# Substitutions in a minibinder against a Spirochaetota nucleotide kinase

The target is a nucleotide kinase from Spirochaetota, possibly a single domain of it.

Target sequence: MRHTPILVTGPVNSGKTTLLYTLCSRLESAGYRFGGVIQVAPLPNQEKKDWVLSDQGTGDLRLLLSTEEHPEWERYGRFWVDTQTFTWAHERIMAMHDSTDYMTFDEIGPMELEGKALHATFKAVLASYGGTVIAVVREPLLKHVMETYGISGDNVVILHADKPWEEQLEKIVK

Starting binder sequence: VKSTFYARMLRIMIYALRDSKDEEARSLLRKAIDALEKAENGDSTRDELEAVFEEVHEYFARNYS

All structures here, and all judgments of whether a change strengthens, weakens or preserves binding, come from computation rather than measurement.

## K2Y/R8H/Y64F

In predicted binding, the K2Y/R8H/Y64F variant is essentially unchanged from the starting design, which serves as the baseline. The substitutions replace positive charges in the binder's opening loop and helix 1, and remove a hydroxyl from helix 3. Neither design settles reliably on the target, so there are no contacts to compare. The baseline stays.

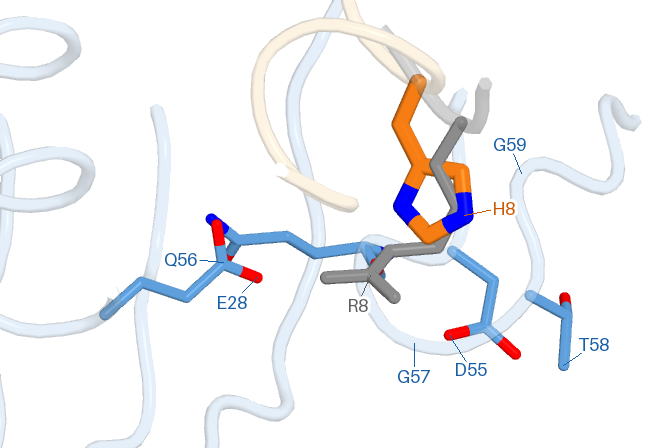
R8H near target E28 and D55 to G59, with the old side chain in gray, the new one in orange and target residues in blue. Only one of the repeated predictions is pictured each time, with dashes for its possible hydrogen bonds; the description keeps to bonds found in a majority of the models.

## Y6L/R11E/Y15F

For this binder, Y6L/R11E/Y15F is predicted to be roughly binding-neutral. Helix 1 loses two hydroxyls and has one charge reversed, yet its position on the target remains uncertain. A tie between two poorly placed designs says little about these residues, and the substitutions are dropped.

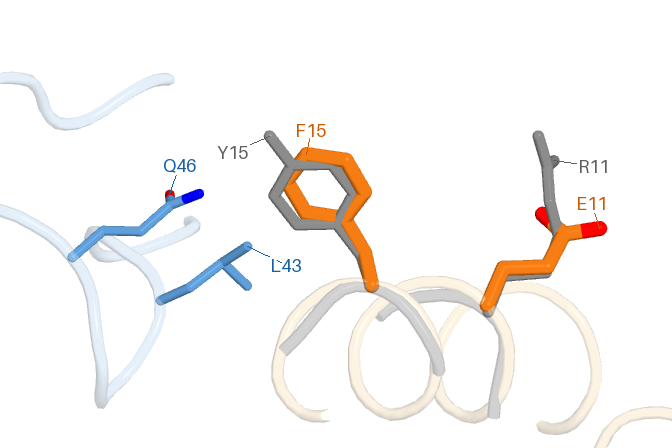
R11E and Y15F with target L43 and Q46, the old binder superimposed on the new pose.

## S3P/H57Y/N63Q

The S3P/H57Y/N63Q variant is predicted to be a better binder than the baseline, and a defined complex now appears. In the opening loop, binder P3 rests against target T58. In helix 3, binder Y57 lies against T17 and Y21 of a target helix and hydrogen-bonds to both the side chain and backbone of target T18. Binder Q63 touches target loop residues L43 and P44.

Proline restricts the backbone, tyrosine combines a broad ring with a hydrogen-bonding tip, and glutamine reaches farther than asparagine. Any of these could contribute, and this comparison cannot separate them. All three are carried into the new baseline.

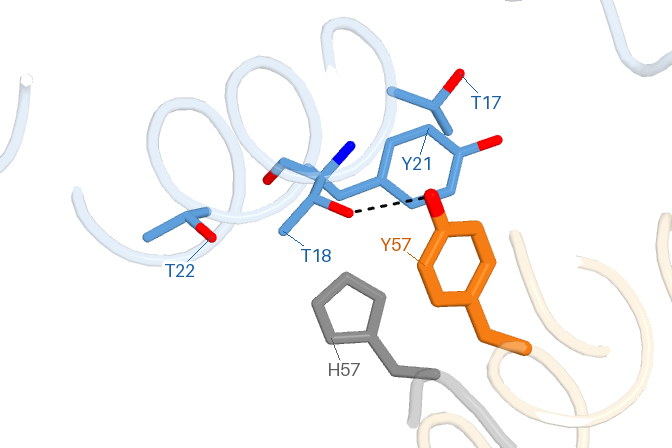
H57Y beside target T17, T18, Y21 and T22.

## Y6Q/R8F/M9S

In binding terms, the Y6Q/R8F/M9S variant is predicted to be severely impaired. In the baseline, binder Y6 touches and hydrogen-bonds to target S25, while binder M9 lies against target Y21 and I38. Binder R8 forms a salt bridge with target E28, hydrogen-bonds to target Q56, and packs against Q56 and G59.

After the substitutions, the binder has no dependable placement. Phenylalanine cannot supply arginine's polar bonds, and serine lacks methionine's nonpolar reach, but the loss cannot be assigned to any one of these helix 1 changes. The baseline stands.

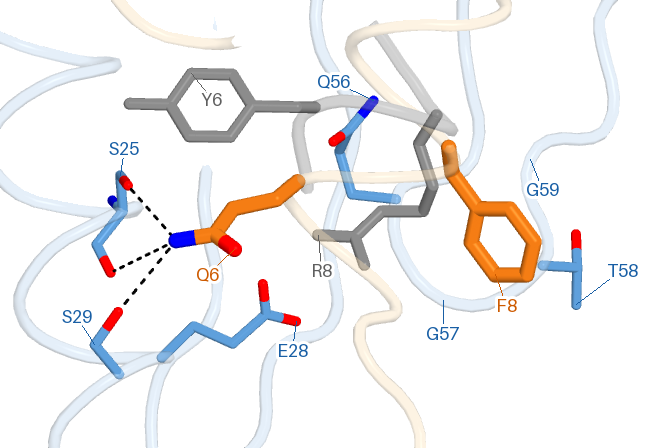
R8F and Y6Q with target S25, E28, S29 and Q56 to G59.

## P3S

For this binder, P3S is predicted to hinder binding greatly. Restoring the original serine removes the contact with target T58, and the whole complex becomes uncertain even though binder Y57 and Q63 remain. This isolates proline as necessary to the earlier gain, though not necessarily sufficient. Its ring probably both stiffens the binder's loop and offers T58 a nonpolar surface. P3 is kept.

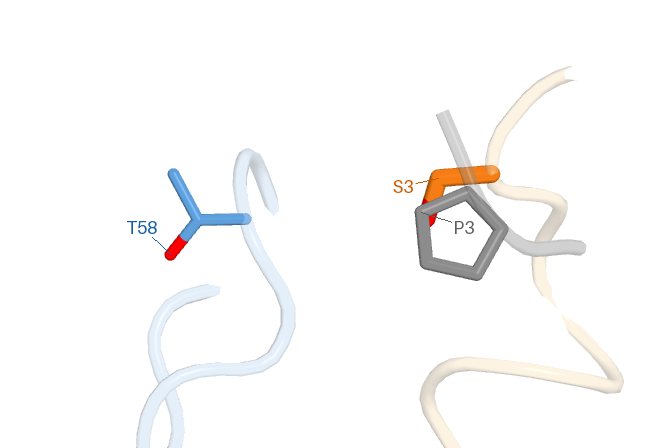
P3S next to target T58.

## Y6L

The Y6L variant is expected to bind the target less well than the baseline. Binder Y6 packs against and hydrogen-bonds to target S25, whereas leucine makes no consistent contact. Farther along helix 1, binder R11 loses its hydrogen bond to the backbone of target G59. The longer, flatter tyrosine may help seat the helix, so a substitution that passed unnoticed in a poorly placed design now carries a cost. Y6 is retained.

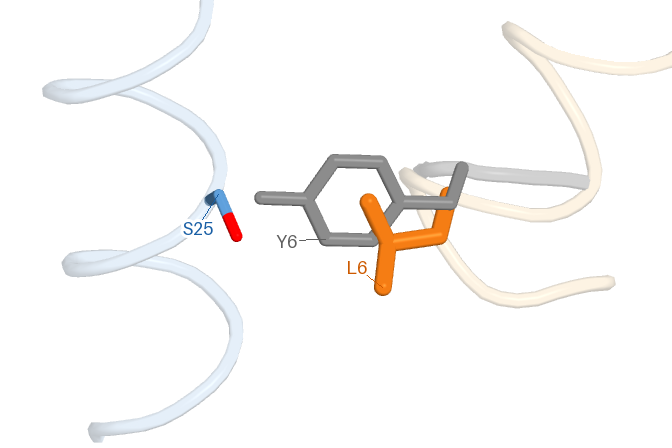
Y6L next to target S25.

## R46K

Predicted binding of the R46K variant is about the same as the baseline's. At this helix 3 position, arginine and lysine both hydrogen-bond to target S29. A long, flexible donor appears to be enough, with no special need for arginine's guanidinium group. The baseline keeps R46.

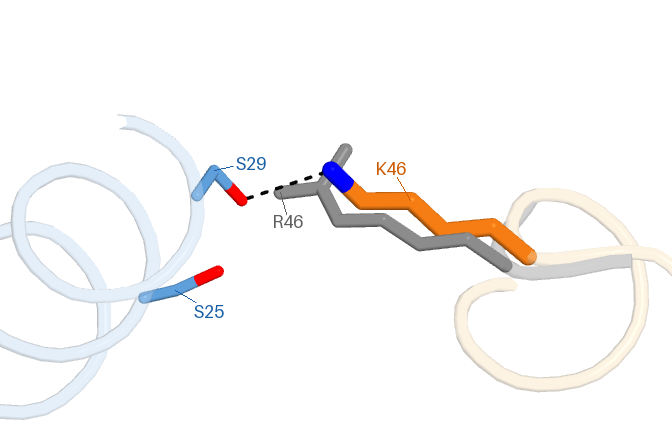
R46K with target S25 and S29.

## F5I/Q63W/Y64V

In the prediction, F5I/Q63W/Y64V hinders binding severely. Binder F5, in helix 1, had covered target Y21, C24 and S25, its backbone hydrogen-bonding to target E28. At the end of helix 3, binder Q63 touched target L43 and P44, while binder Y64 lay against P44 and hydrogen-bonded to the backbone of target P42.

The variant no longer docks in a defined way. Two aromatic rings give way to short branched side chains and a bulky indole replaces an amide, so either end of the interface could be responsible. None of the substitutions is kept.

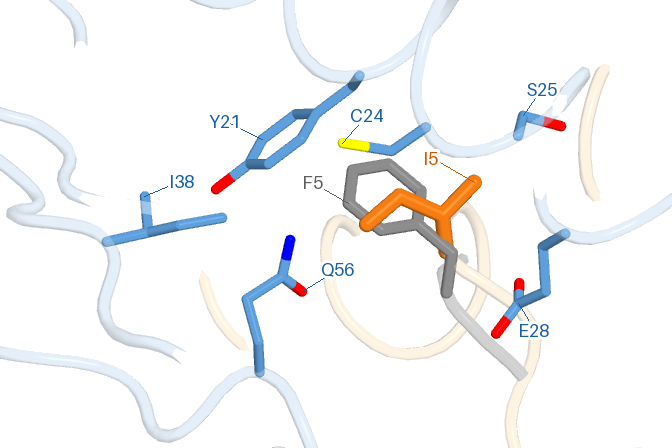
F5I among target Y21, C24, S25, E28, I38 and Q56.

## M9A/R46W/Q63M

Against this target, the M9A/R46W/Q63M variant is predicted to be a far worse binder than the baseline, and its placement is uncertain. Alanine is too short to reproduce the packing of binder M9 on target Y21 and I38. Tryptophan replaces the flexible donor to target S29, and methionine removes the amide beside target L43 and P44. Both variants that shorten M9 lose the defined complex, which suggests a need for bulk there, although neither tests it alone. The baseline is unchanged.

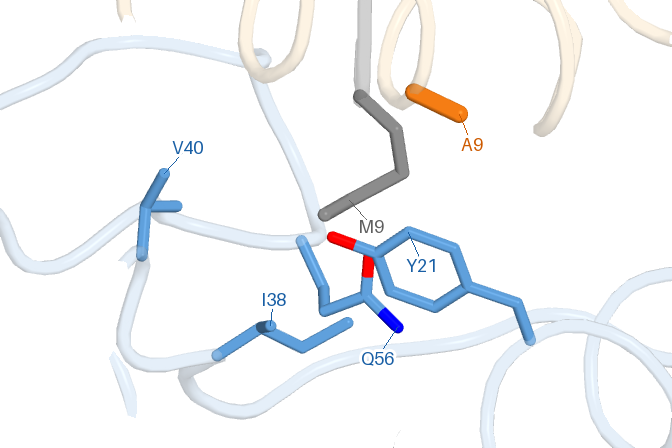
M9A facing target Y21, I38, V40 and Q56.

## F5A/D19N/Y64F

Modelled binding is impaired in the F5A/D19N/Y64F variant, which adopts a different pose. Binder A5 has no lasting contact to replace those of F5 on the target helix. Binder loop residue D19 only grazed target Q46, but N19 hydrogen-bonds to the backbone of target Q56 and touches target T58. Binder F64, lacking the hydroxyl, leaves target P42 and P44 for V52, L61, R62 and L63.

These new contacts reflect a repositioned binder, so they cannot be read as local improvements. The variant is set aside.

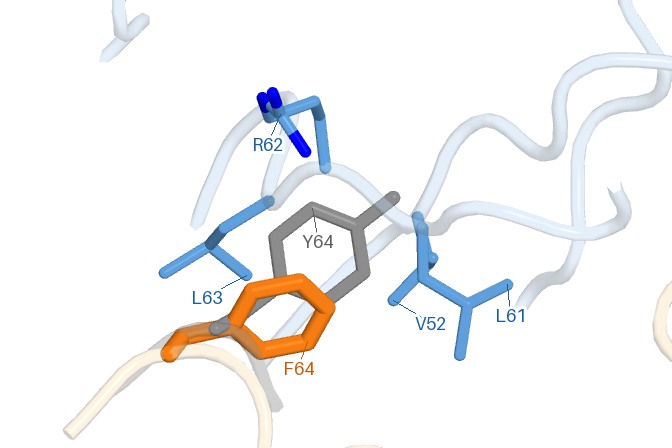
Y64F with target V52, L61, R62 and L63, the old binder superimposed on the new pose.

## K2I/D19E/Q63R

For this binder, K2I/D19E/Q63R is computed to hinder binding greatly, leaving no reliable pose. Binder K2 had hydrogen-bonded to the backbones of target F34 and Q56 and rested on target G57. Isoleucine has no side-chain donor for such bonds. That is one plausible cause, but the added charge at binder position 63, beside nonpolar target L43 and P44, is another, and the longer acid at position 19 cannot be excluded. The baseline holds.

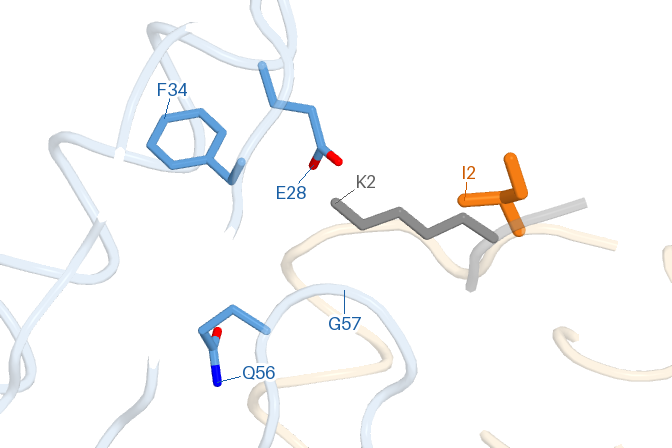
K2I with target E28, F34, Q56 and G57.

## Q63H

The Q63H variant is predicted to be a worse binder than the baseline. Histidine does not maintain glutamine's contact with target L43 and P44. The backbone of binder A16 gains a hydrogen bond to target Q46, but binder Y57 loses its packing against target T17 and Y21. The rigid ring may fit the target loop less well and shift helix 3, disturbing contacts some distance away. Q63 stays.

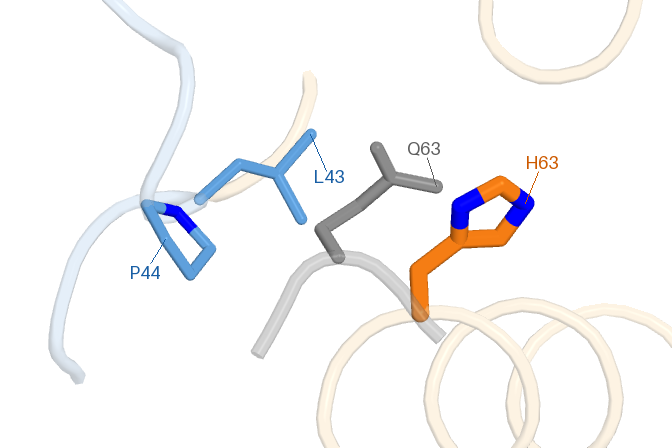
Q63H beside target L43 and P44.

## F53A

In predicted binding, the F53A variant is greatly impaired. Binder F53, in helix 3, packs against target Y21, and removing this ring alone leaves the complex ill-defined. Binder F5, M9 and Y57 also touch that tyrosine, so F53 probably completes a nonpolar cluster around it and may support the binder's own fold as well. F53 is retained.

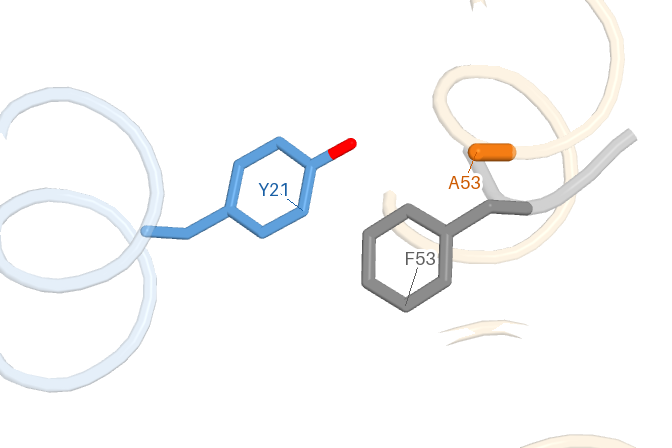
F53A opposite target Y21.

## P3L

For this binder, P3L is expected to hinder binding. Leucine makes no steady contact with target T58, and neighboring binder K2 loses its hold on target F34, Q56 and G57. The penalty is smaller than with serine, but nonpolar character evidently does not replace proline. Its constrained backbone likely helps aim K2 at the target. The baseline keeps P3.

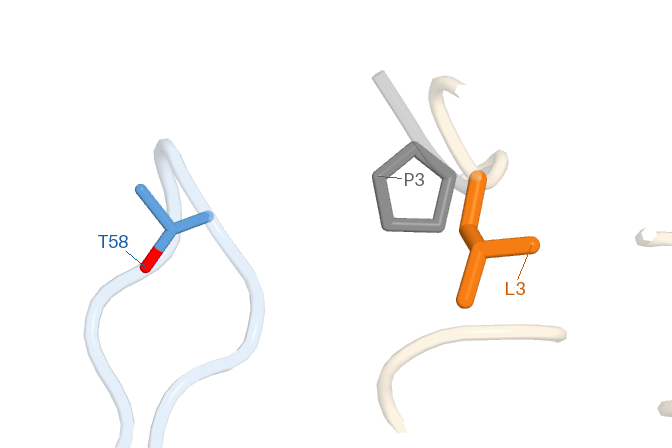
P3L next to target T58.

## I12A

The I12A variant is predicted to be a far better binder than the baseline. Binder I12, in helix 1, touches V40, S54 and L61 on the target's strands. Alanine keeps V40 and L61 but gives up S54, and binder Y6 loses its hydrogen bond to target S25, which therefore appears dispensable.

These lost contacts do not explain the gain. One possibility is that the branched isoleucine crowds the strands, while alanine, which also favors helix formation, lets helix 1 sit more comfortably. I12A joins the baseline.

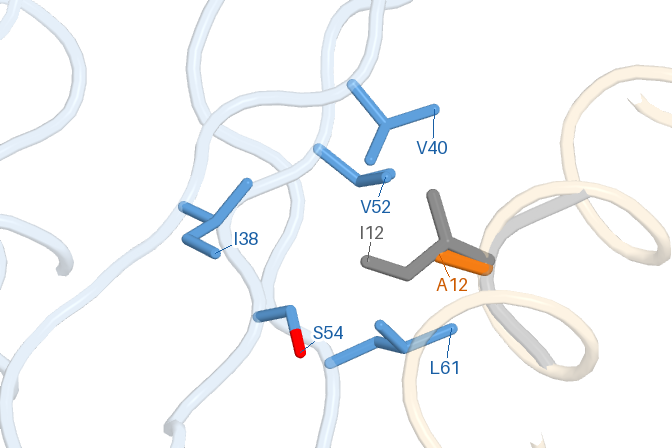
I12A facing target I38, V40, V52, S54 and L61.

## A16V

Predicted binding is essentially unchanged in the A16V variant. Binder A16, in helix 1, only brushes target A41, P42 and L43. Valine packs against target V40 and P42, and its backbone hydrogen-bonds to target Q46. Binder Y15 gains contact with target L61 and binder Y64 with target L43, while binder F5 loses target I38. The extra bulk seems to be accommodated without net benefit, so A16 stays.

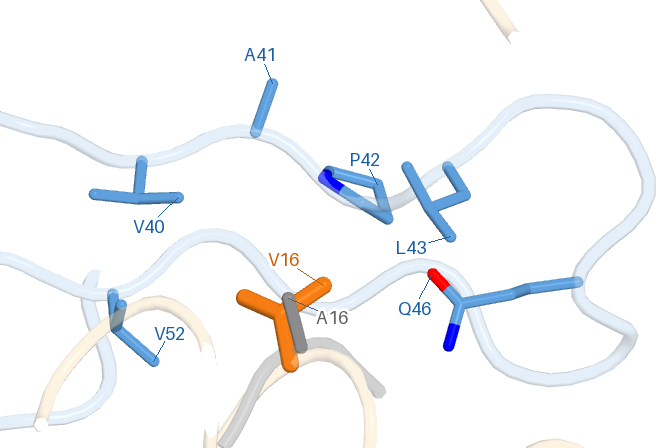
A16V with target V40, A41, P42, L43, Q46 and V52.

## The resulting design

The best design carries S3P/I12A/H57Y/N63Q. It has a confidently modelled interface and is predicted to bind far better than the starting design.

Final binder sequence: VKPTFYARMLRAMIYALRDSKDEEARSLLRKAIDALEKAENGDSTRDELEAVFEEVYEYFARQYS

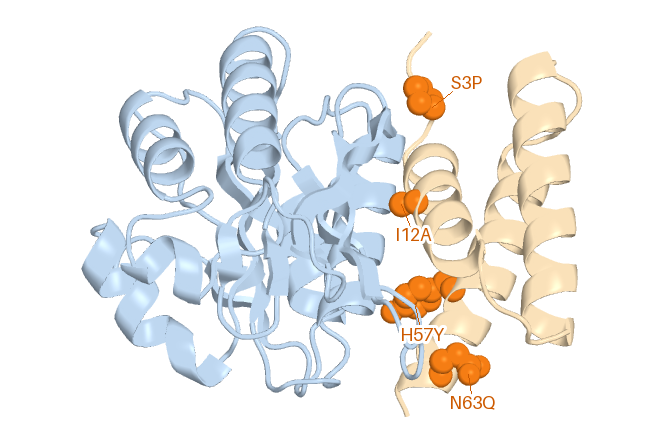
The final complex, with the target in pale blue, the binder in pale orange and side chains that differ from the start as orange spheres.

## What the target wants from a binder

The predictions favor aromatic and nonpolar side chains around target Y21, supplied by binder F5, M9, F53 and Y57. F53 has the most direct support, since the others were changed only in combination. Tyrosine at binder position 57 also bonds to target T18, and tyrosine is preferred to leucine at position 6, against target S25. Facing target V40 and L61, binder position 12 does much better with alanine than with isoleucine.

Around this core, the models favor proline at binder position 3 and glutamine at 63, the latter joining binder L17, Y59, F60 and Y64 against the target's L43 and P44 loop. Positive side chains meet the target's acids: binder K2 and R8 pair with E28, R11 with D60, and R18 with D50, although none of these pairs was tested alone. Binder position 46 accepts arginine or lysine, and position 16 alanine or valine.

The predictions argue against stripping bulk from around target Y21, loosening the binder's opening loop, crowding position 12, or replacing Q63 with histidine. Additional contacts alone are no guarantee of better predicted binding.